Biochemist: The target is the bacterial endoribonuclease YbeY: MTATVEVIRDITDEAEQPDADTIAAWCQTALLAAGNLKPVADNAEISVRIVSEAESAELNSQYRNKANPTNVLSFPSDLPASVATLLDTLPLGDLVICQAVVSREAGEQNKSLSDHWAHMVIHGVLHLLGFDHQNDSDAEQMENLEIDILKSLNIADPYENRSIPST

The starting minibinder is: SEIAELIDKTEQLEQRLEENTAELERMKAAGISGIKLRKTTTAVLRYERQIDIKEDHIRKLAQGPDVPPASKEERRRLRLALRRQQ

Computed backbone of the complex, before any changes:
């Protein structure tokens, strides 16, 4: 299994953006892990677009009816079958990632920027594969998969919310 | 043949590329933004990459794996010449 990942950068401030090979490696890791649970194409293709807050807010408003920018949006592929037969790859869809939101969240959550980027890319890829968190059971399955993938990358559980007992 | 099939697929991708490039230009002229513009841009890039891959594959099948690298225009000319020989 080898993923094709195309990274498109819409912002000129490249500070704190992962390089394309790093993003591709995170996508590849997520695809391999998901393949243990459901069929995943051997030749998957993912487009990753890194955008401004204004662009993120516009897309979030159009698709989730929310006026704020967000960290990652996933847009599954809708290619007709007649086009898909022409390609050497199977397009899964597009991830749209807002660098400013990812950077801000990493600071607020006391996470390294790289670790938070990895989580956002992996989260987005799982959405393109049809995992969701519409109910508690699906959310637990997806989060557990994310935790396992991130652990294989030596990244701490991003959902860790432990209260220290008063006693 | 494998070359003939790759040529046919490449030609269909070229038609899709032309259609999507024209649509992208119309969207830009009309001031359209959002996901429609982004999906069309992604499609253009995908078709360009796929054409490049297939033309390189055709060249290696026709000329062997040890040939020196070729430009995009050289690969296209070879594909067109091979089409004429069919």

Every structure and binding effect we discuss is computed, not measured. What does the binder swap R16L do?

Structural biologist: R16, on the first helix, rests against the target's V83. With leucine, predicted affinity increases, and this mutant becomes the parent. L16 keeps the V83 contact, and a nonpolar side chain probably suits that valine better than a charged one.

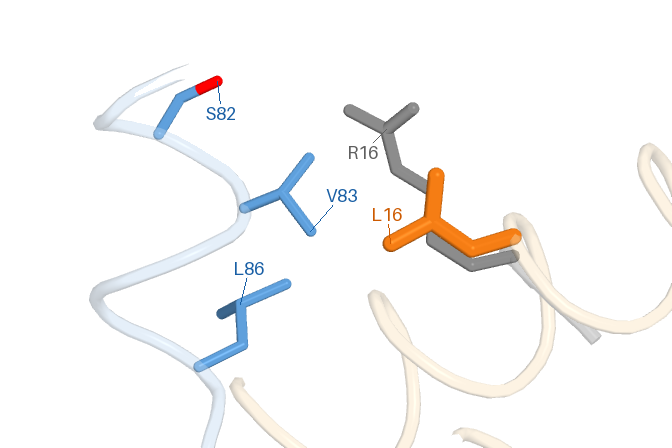
R16L beside target S82, V83 and L86, with the old side chain gray, the new one orange and target residues blue. Each close-up shows one of several predicted models, with close polar atoms joined by dashes; some don't hold up in repeat predictions, and the text doesn't count them.

Biochemist: What about L13M with K36R?

Structural biologist: L13 lies against target L86, while K36 has no lasting partner. The mutant is predicted to bind much more weakly. M13 reaches target L86 and L87, but binder K9 loses L86. Methionine may disturb the local fit, though the swaps can't be judged separately.

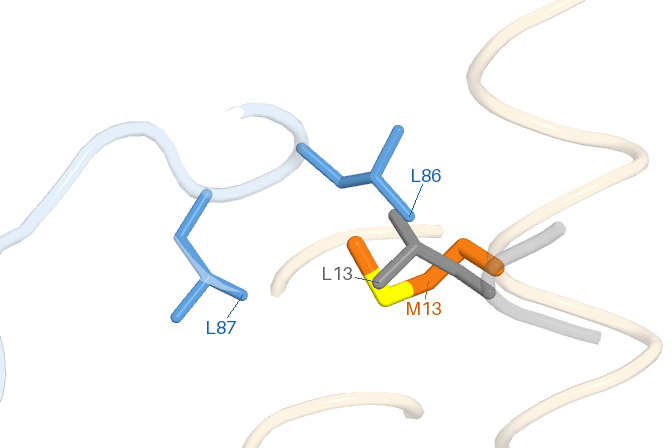
L13M with target L86 and L87.

Biochemist: And T42L with R49H, on the second helix?

Structural biologist: T42 hydrogen-bonds to target D94, and binder R49 forms salt bridges with target E6 and E45. Predicted affinity decreases sharply. The binder can't be placed reliably, so its new contacts are unknown, but removing polar partners from acidic residues is a plausible cost.

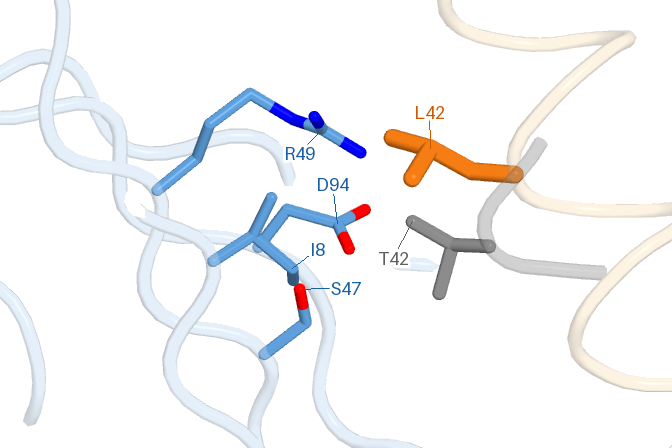
T42L among target I8, S47, R49 and D94.

Biochemist: How does L16M compare with the parent?

Structural biologist: L16 sits on target V83, and the methionine version is predicted to bind more weakly. M16 only grazes the valine, and binder L45 and R46 lose some packing too. Branched leucine may fill this spot better than a flexible chain.

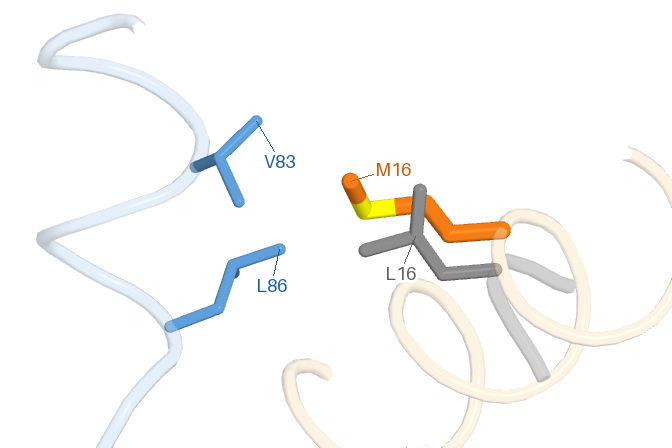
L16M near target V83 and L86.

Biochemist: What happens with L13A and K39R?

Structural biologist: L13 touches target L86, and K39 hydrogen-bonds to the backbone of target P76. This mutant is predicted to bind far more weakly, and its position on the target is uncertain. Alanine may be too short to cover L86, though the arginine could also contribute.

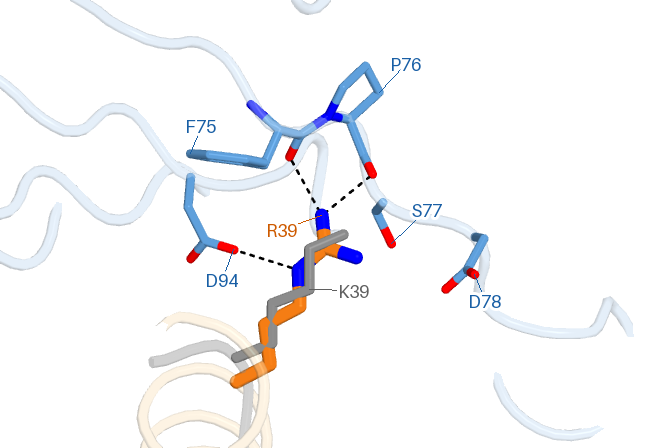
K39R with target F75, P76, S77, D78 and D94.

Biochemist: Suppose G34Y comes with K39L?

Structural biologist: G34, in a binder loop, brushes target E58, L59 and Q62, while K39 bonds to the target backbone at P76. Predicted affinity decreases greatly. Y34 lies against target E55, E58 and L59, but L39 only skims target D94. Binder S33 switches from target E58 to Q62, and binder R38 from target E55 to D94. The added packing apparently doesn't repay the lost lysine bond and rearranged polar contacts.

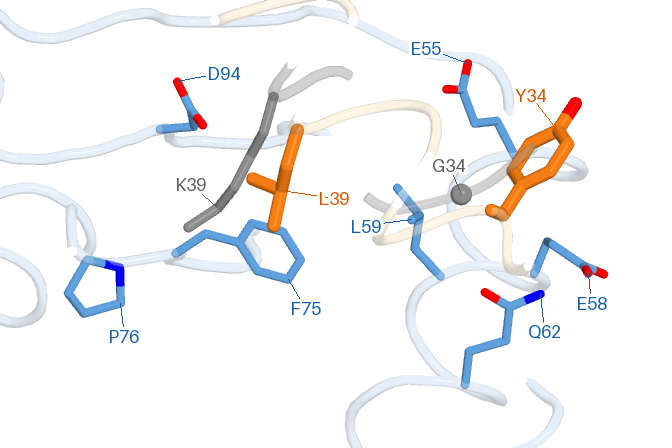
G34Y and K39L with target E55, E58, L59, P76 and D94.

Biochemist: What about I35Y with K39Y?

Structural biologist: I35 nestles against target Y63 and F75, and K39 has its bond to target P76. The pair is predicted to bind more weakly. Y35 instead touches target L59 and hydrogen-bonds to D94, while Y39 hardly reaches target D78 and D94. These contacts seem a poor trade for the originals.

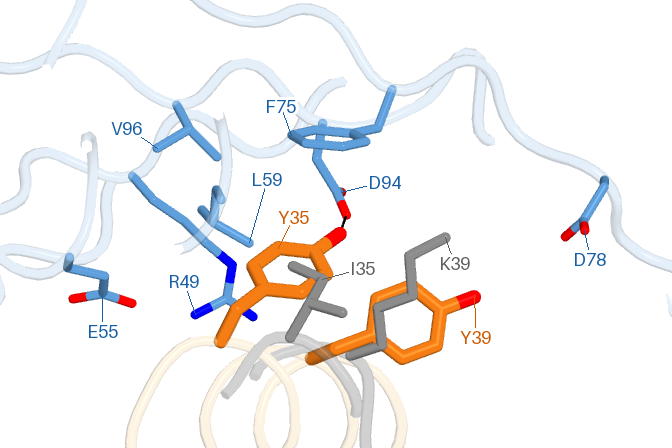
I35Y and K39Y, with the old binder overlaid on the new pose, near target L59, F75, D78 and D94.

Biochemist: And K9Q together with R49H?

Structural biologist: K9 leans on target L86, and binder R49 pairs with target E6 and E45. There is a large decrease in predicted affinity, with no trustworthy arrangement of the complex. Both mutants with R49H behave this way, which casts suspicion on the shorter, mostly neutral histidine without isolating it.

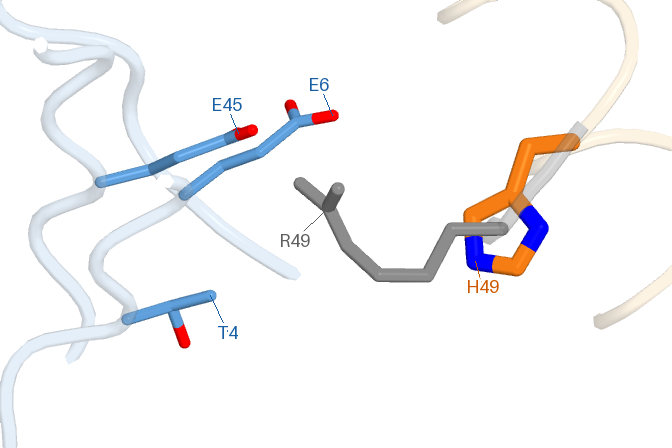
Binder R49H with target T4, E6 and E45.

Biochemist: What do S33H and K54Y do?

Structural biologist: S33 hydrogen-bonds to target E58. K54 bonds to the backbone of target L86 and forms a salt bridge with D88. Predicted affinity is about the same, so the parent stays. H33 scarcely meets E58, while Y54 keeps the backbone bond and packs against L86. That packing, and a new hydrogen bond from binder Q50 to D88, may offset the losses.

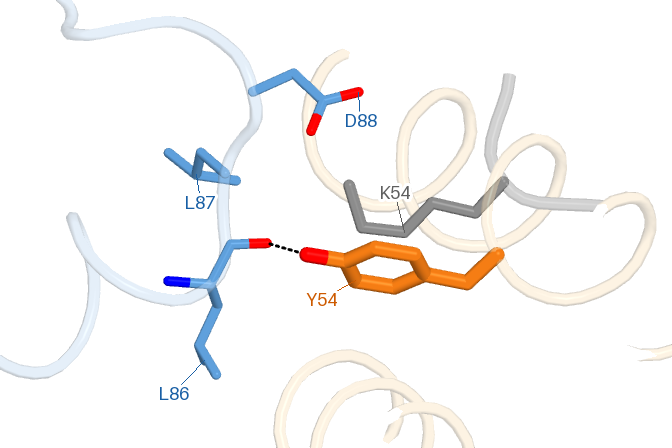
K54Y beside target L86, L87 and D88.

Biochemist: How about Y47F with K54R?

Structural biologist: Y47 covers target V83 and L87, and K54 engages target L86 and D88. The mutant is predicted to bind much more weakly. Both new residues keep those contacts, so the local picture doesn't explain it. Binder K9, I35 and R46 lose some packing, perhaps through a shift across the interface.

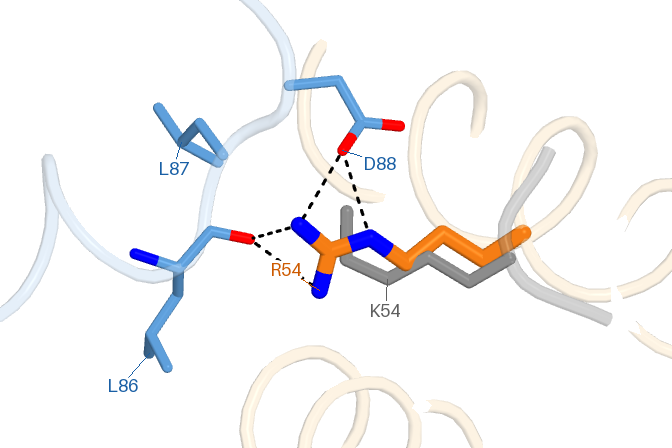
K54R beside target L86, L87 and D88.

Biochemist: And Y47W paired with S33H?

Structural biologist: In the parent, Y47 meets target V83 and L87, and S33 bonds to target E58. Predicted affinity decreases. W47 adds target L79 and H33 keeps the E58 bond, but binder K39 loses its backbone bond and binder R46 some packing. The larger ring may gain its contact at their expense, though the histidine could play a part.

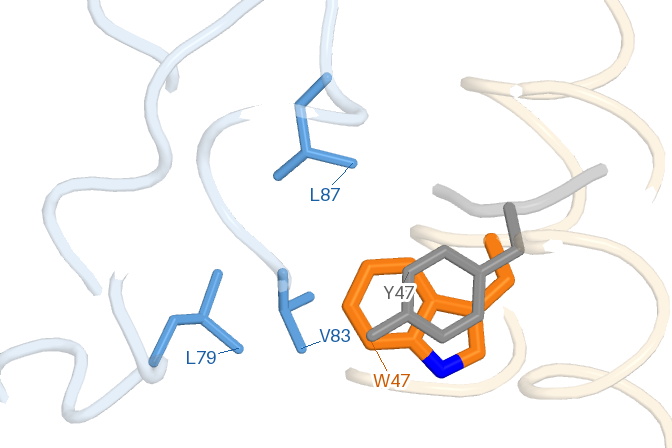
Y47W with target L79, V83 and L87.

Biochemist: What does I35K do alone?

Structural biologist: I35 lies against the rings of target Y63 and F75. With lysine, the binder is predicted to bind far more weakly. Those contacts vanish, leaving a bond from the K35 backbone to target Q62. Binder R38 also changes salt-bridge partner, and binder K39 loses its bond. This aromatic patch likely prefers a branched, nonpolar side chain.

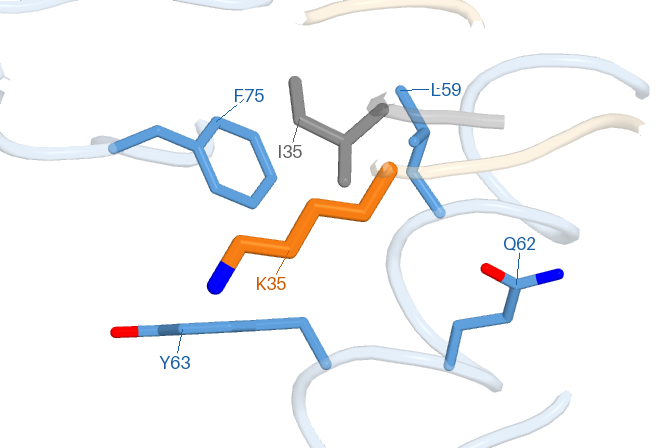
I35K among target L59, Q62, Y63 and F75.

Biochemist: What about K39I with R49A?

Structural biologist: K39 donates its hydrogen bond to target P76, and binder R49 bridges target E6 and E45. Predicted affinity decreases steeply. No dependable binding geometry emerges, but neither new side chain can make those polar interactions, which may account for the loss.

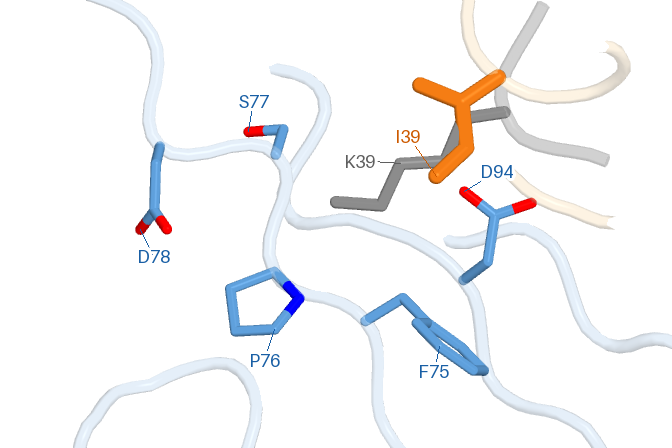
K39I with target F75, P76, S77, D78 and D94.

Biochemist: How does L16F fare?

Structural biologist: L16 contacts target V83. Phenylalanine there is predicted to bind much more weakly. It touches both V83 and L86 on the target, yet binder K39 loses its bond and binder R46 some packing. The ring may be too bulky to let the second helix settle.

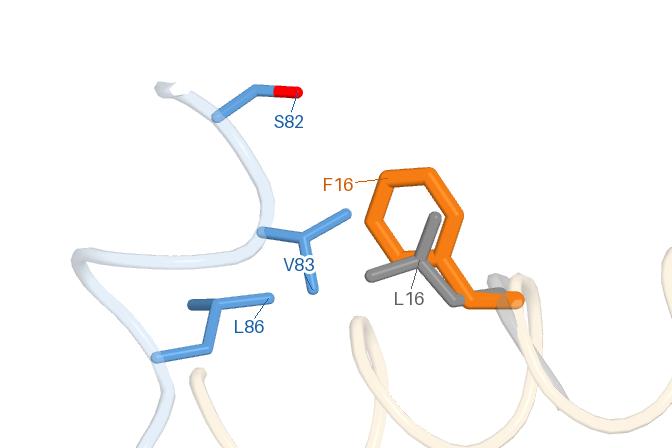
L16F beside target S82, V83 and L86.

Biochemist: And T42H by itself?

Structural biologist: T42 offers its hydroxyl to target D94. Predicted affinity decreases markedly, and the modelled complex is too uncertain to read. Histidine can form hydrogen bonds too, so size may be the difficulty, which would also fit the mutant containing T42L.

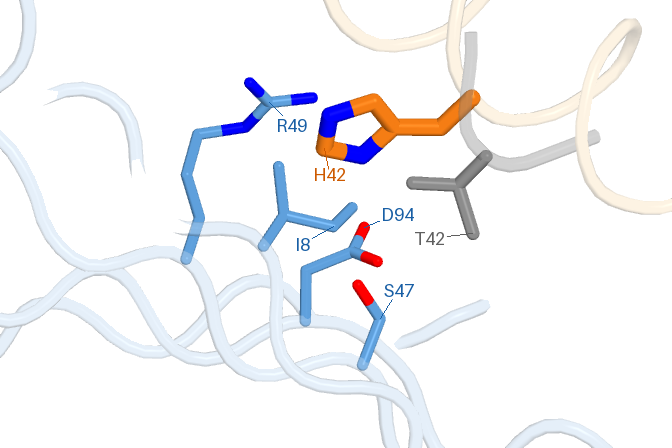
T42H among target I8, S47, R49 and D94.

Biochemist: What happens with T41D and L45R?

Structural biologist: T41 only brushes the target's R49, and L45 rests on target I8. This mutant is predicted to bind much more tightly and becomes the parent, with L16 retained. D41 forms a salt bridge with target R49, while R45 packs against target E6 and I8, despite lying near that same positive R49. Better charge matching probably helps, but neither swap can take sole credit.

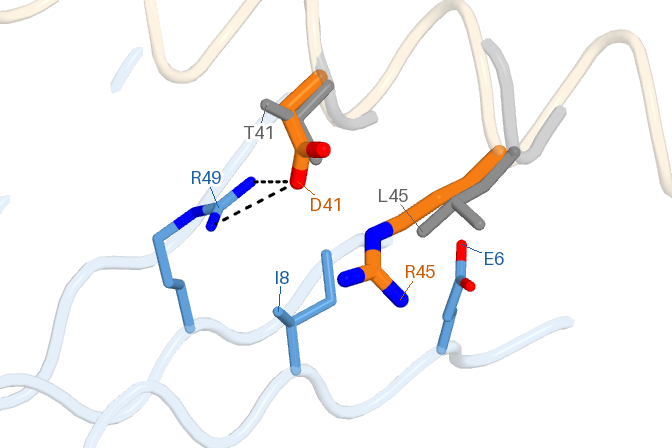
T41D and L45R with target E6, I8 and R49.

Biochemist: On that parent, what do S33A and I35K do?

Structural biologist: S33 still bonds to target E58, and I35 touches target Y63 and F75. Predicted affinity decreases. Alanine gives up the hydrogen bond, K35 keeps only Y63, and binder K39 loses its bond to target P76. Lysine again looks ill suited to the aromatic patch, although the lost hydroxyl may matter too.

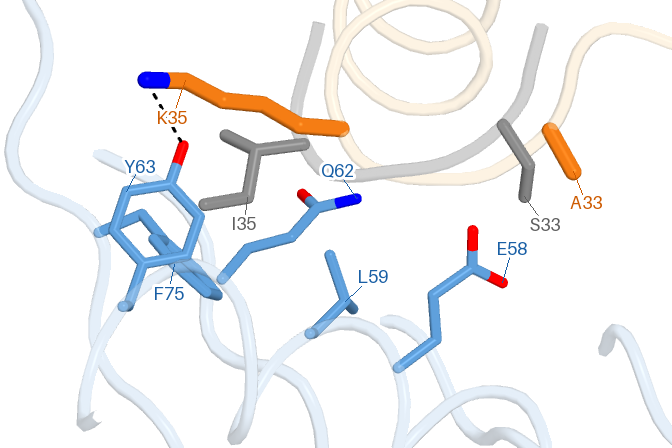
S33A and I35K with target E58, L59, Q62, Y63 and F75.

Biochemist: And Q12M with R45E?

Structural biologist: Q12 lies against target L86, and R45 against target E6 and I8. The mutant is predicted to bind more weakly. M12 keeps L86, but the new glutamate loses the arginine's packing and puts a negative charge near E6. Repulsion is a reasonable explanation, though Q12M isn't ruled out.

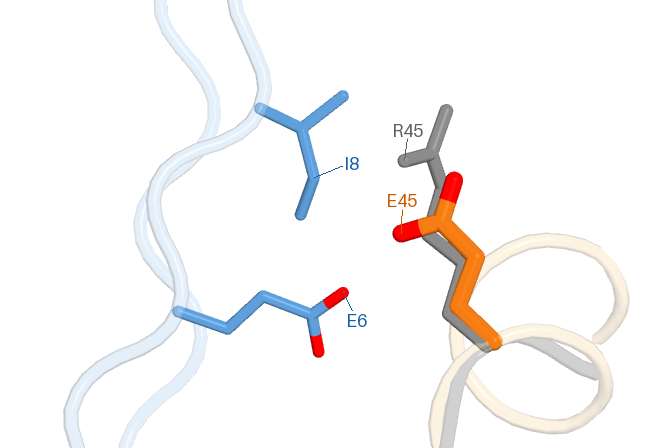
R45E near target E6 and I8.

Biochemist: Which design ranks highest overall?

Structural biologist: The one carrying R16L, T41D and L45R, which has a confidently modelled interface and is predicted to bind much more tightly than the start. Its sequence is: SEIAELIDKTEQLEQLLEENTAELERMKAAGISGIKLRKTDTAVRRYERQIDIKEDHIRKLAQGPDVPPASKEERRRLRLALRRQQ

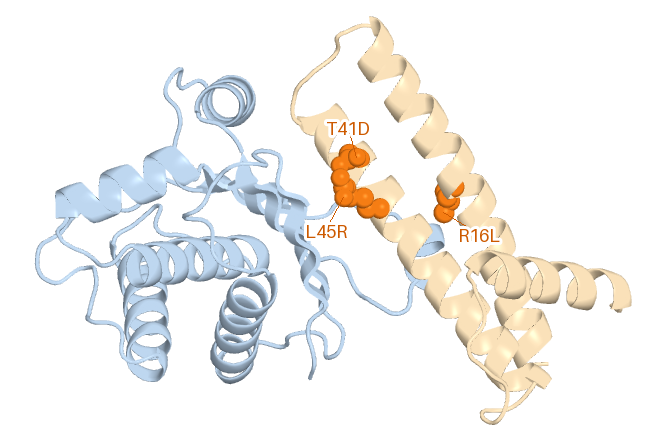
The whole final complex, with the target pale blue, the binder pale orange and side chains that differ from the start as orange spheres.

Biochemist: So what does this target want from a binder?

Structural biologist: The predictions favor close-fitting cover for target V83, L86 and L87, supplied by binder L13, L16 and Y47, with K9 and Q12 alongside. At position 16, leucine outranks arginine, methionine and phenylalanine. Target Y63 and F75 favor a branched, nonpolar partner such as binder I35.

Elsewhere, they favor matched polar groups. Binder D41 pairs with target R49, and the small binder T42 hydrogen-bonds to target R49 and D94. Binder arginines 45, 46 and 49 face the acidic region around target E6 and E45. Binder S33 and R38 serve the area of target E55 and E58, binder K39 reaches the backbone of target P76, and binder Q50 and K54 hold the target around D88.

The predictions argue against bulky rings at binder positions 16 and 42, and against lysine at 35. With less certainty, because those swaps come in pairs, they also discourage an acid at 45 and replacing binder L13, K39, Y47 or R49. An extra contact from a larger side chain doesn't ensure higher predicted affinity, especially when contacts elsewhere are lost.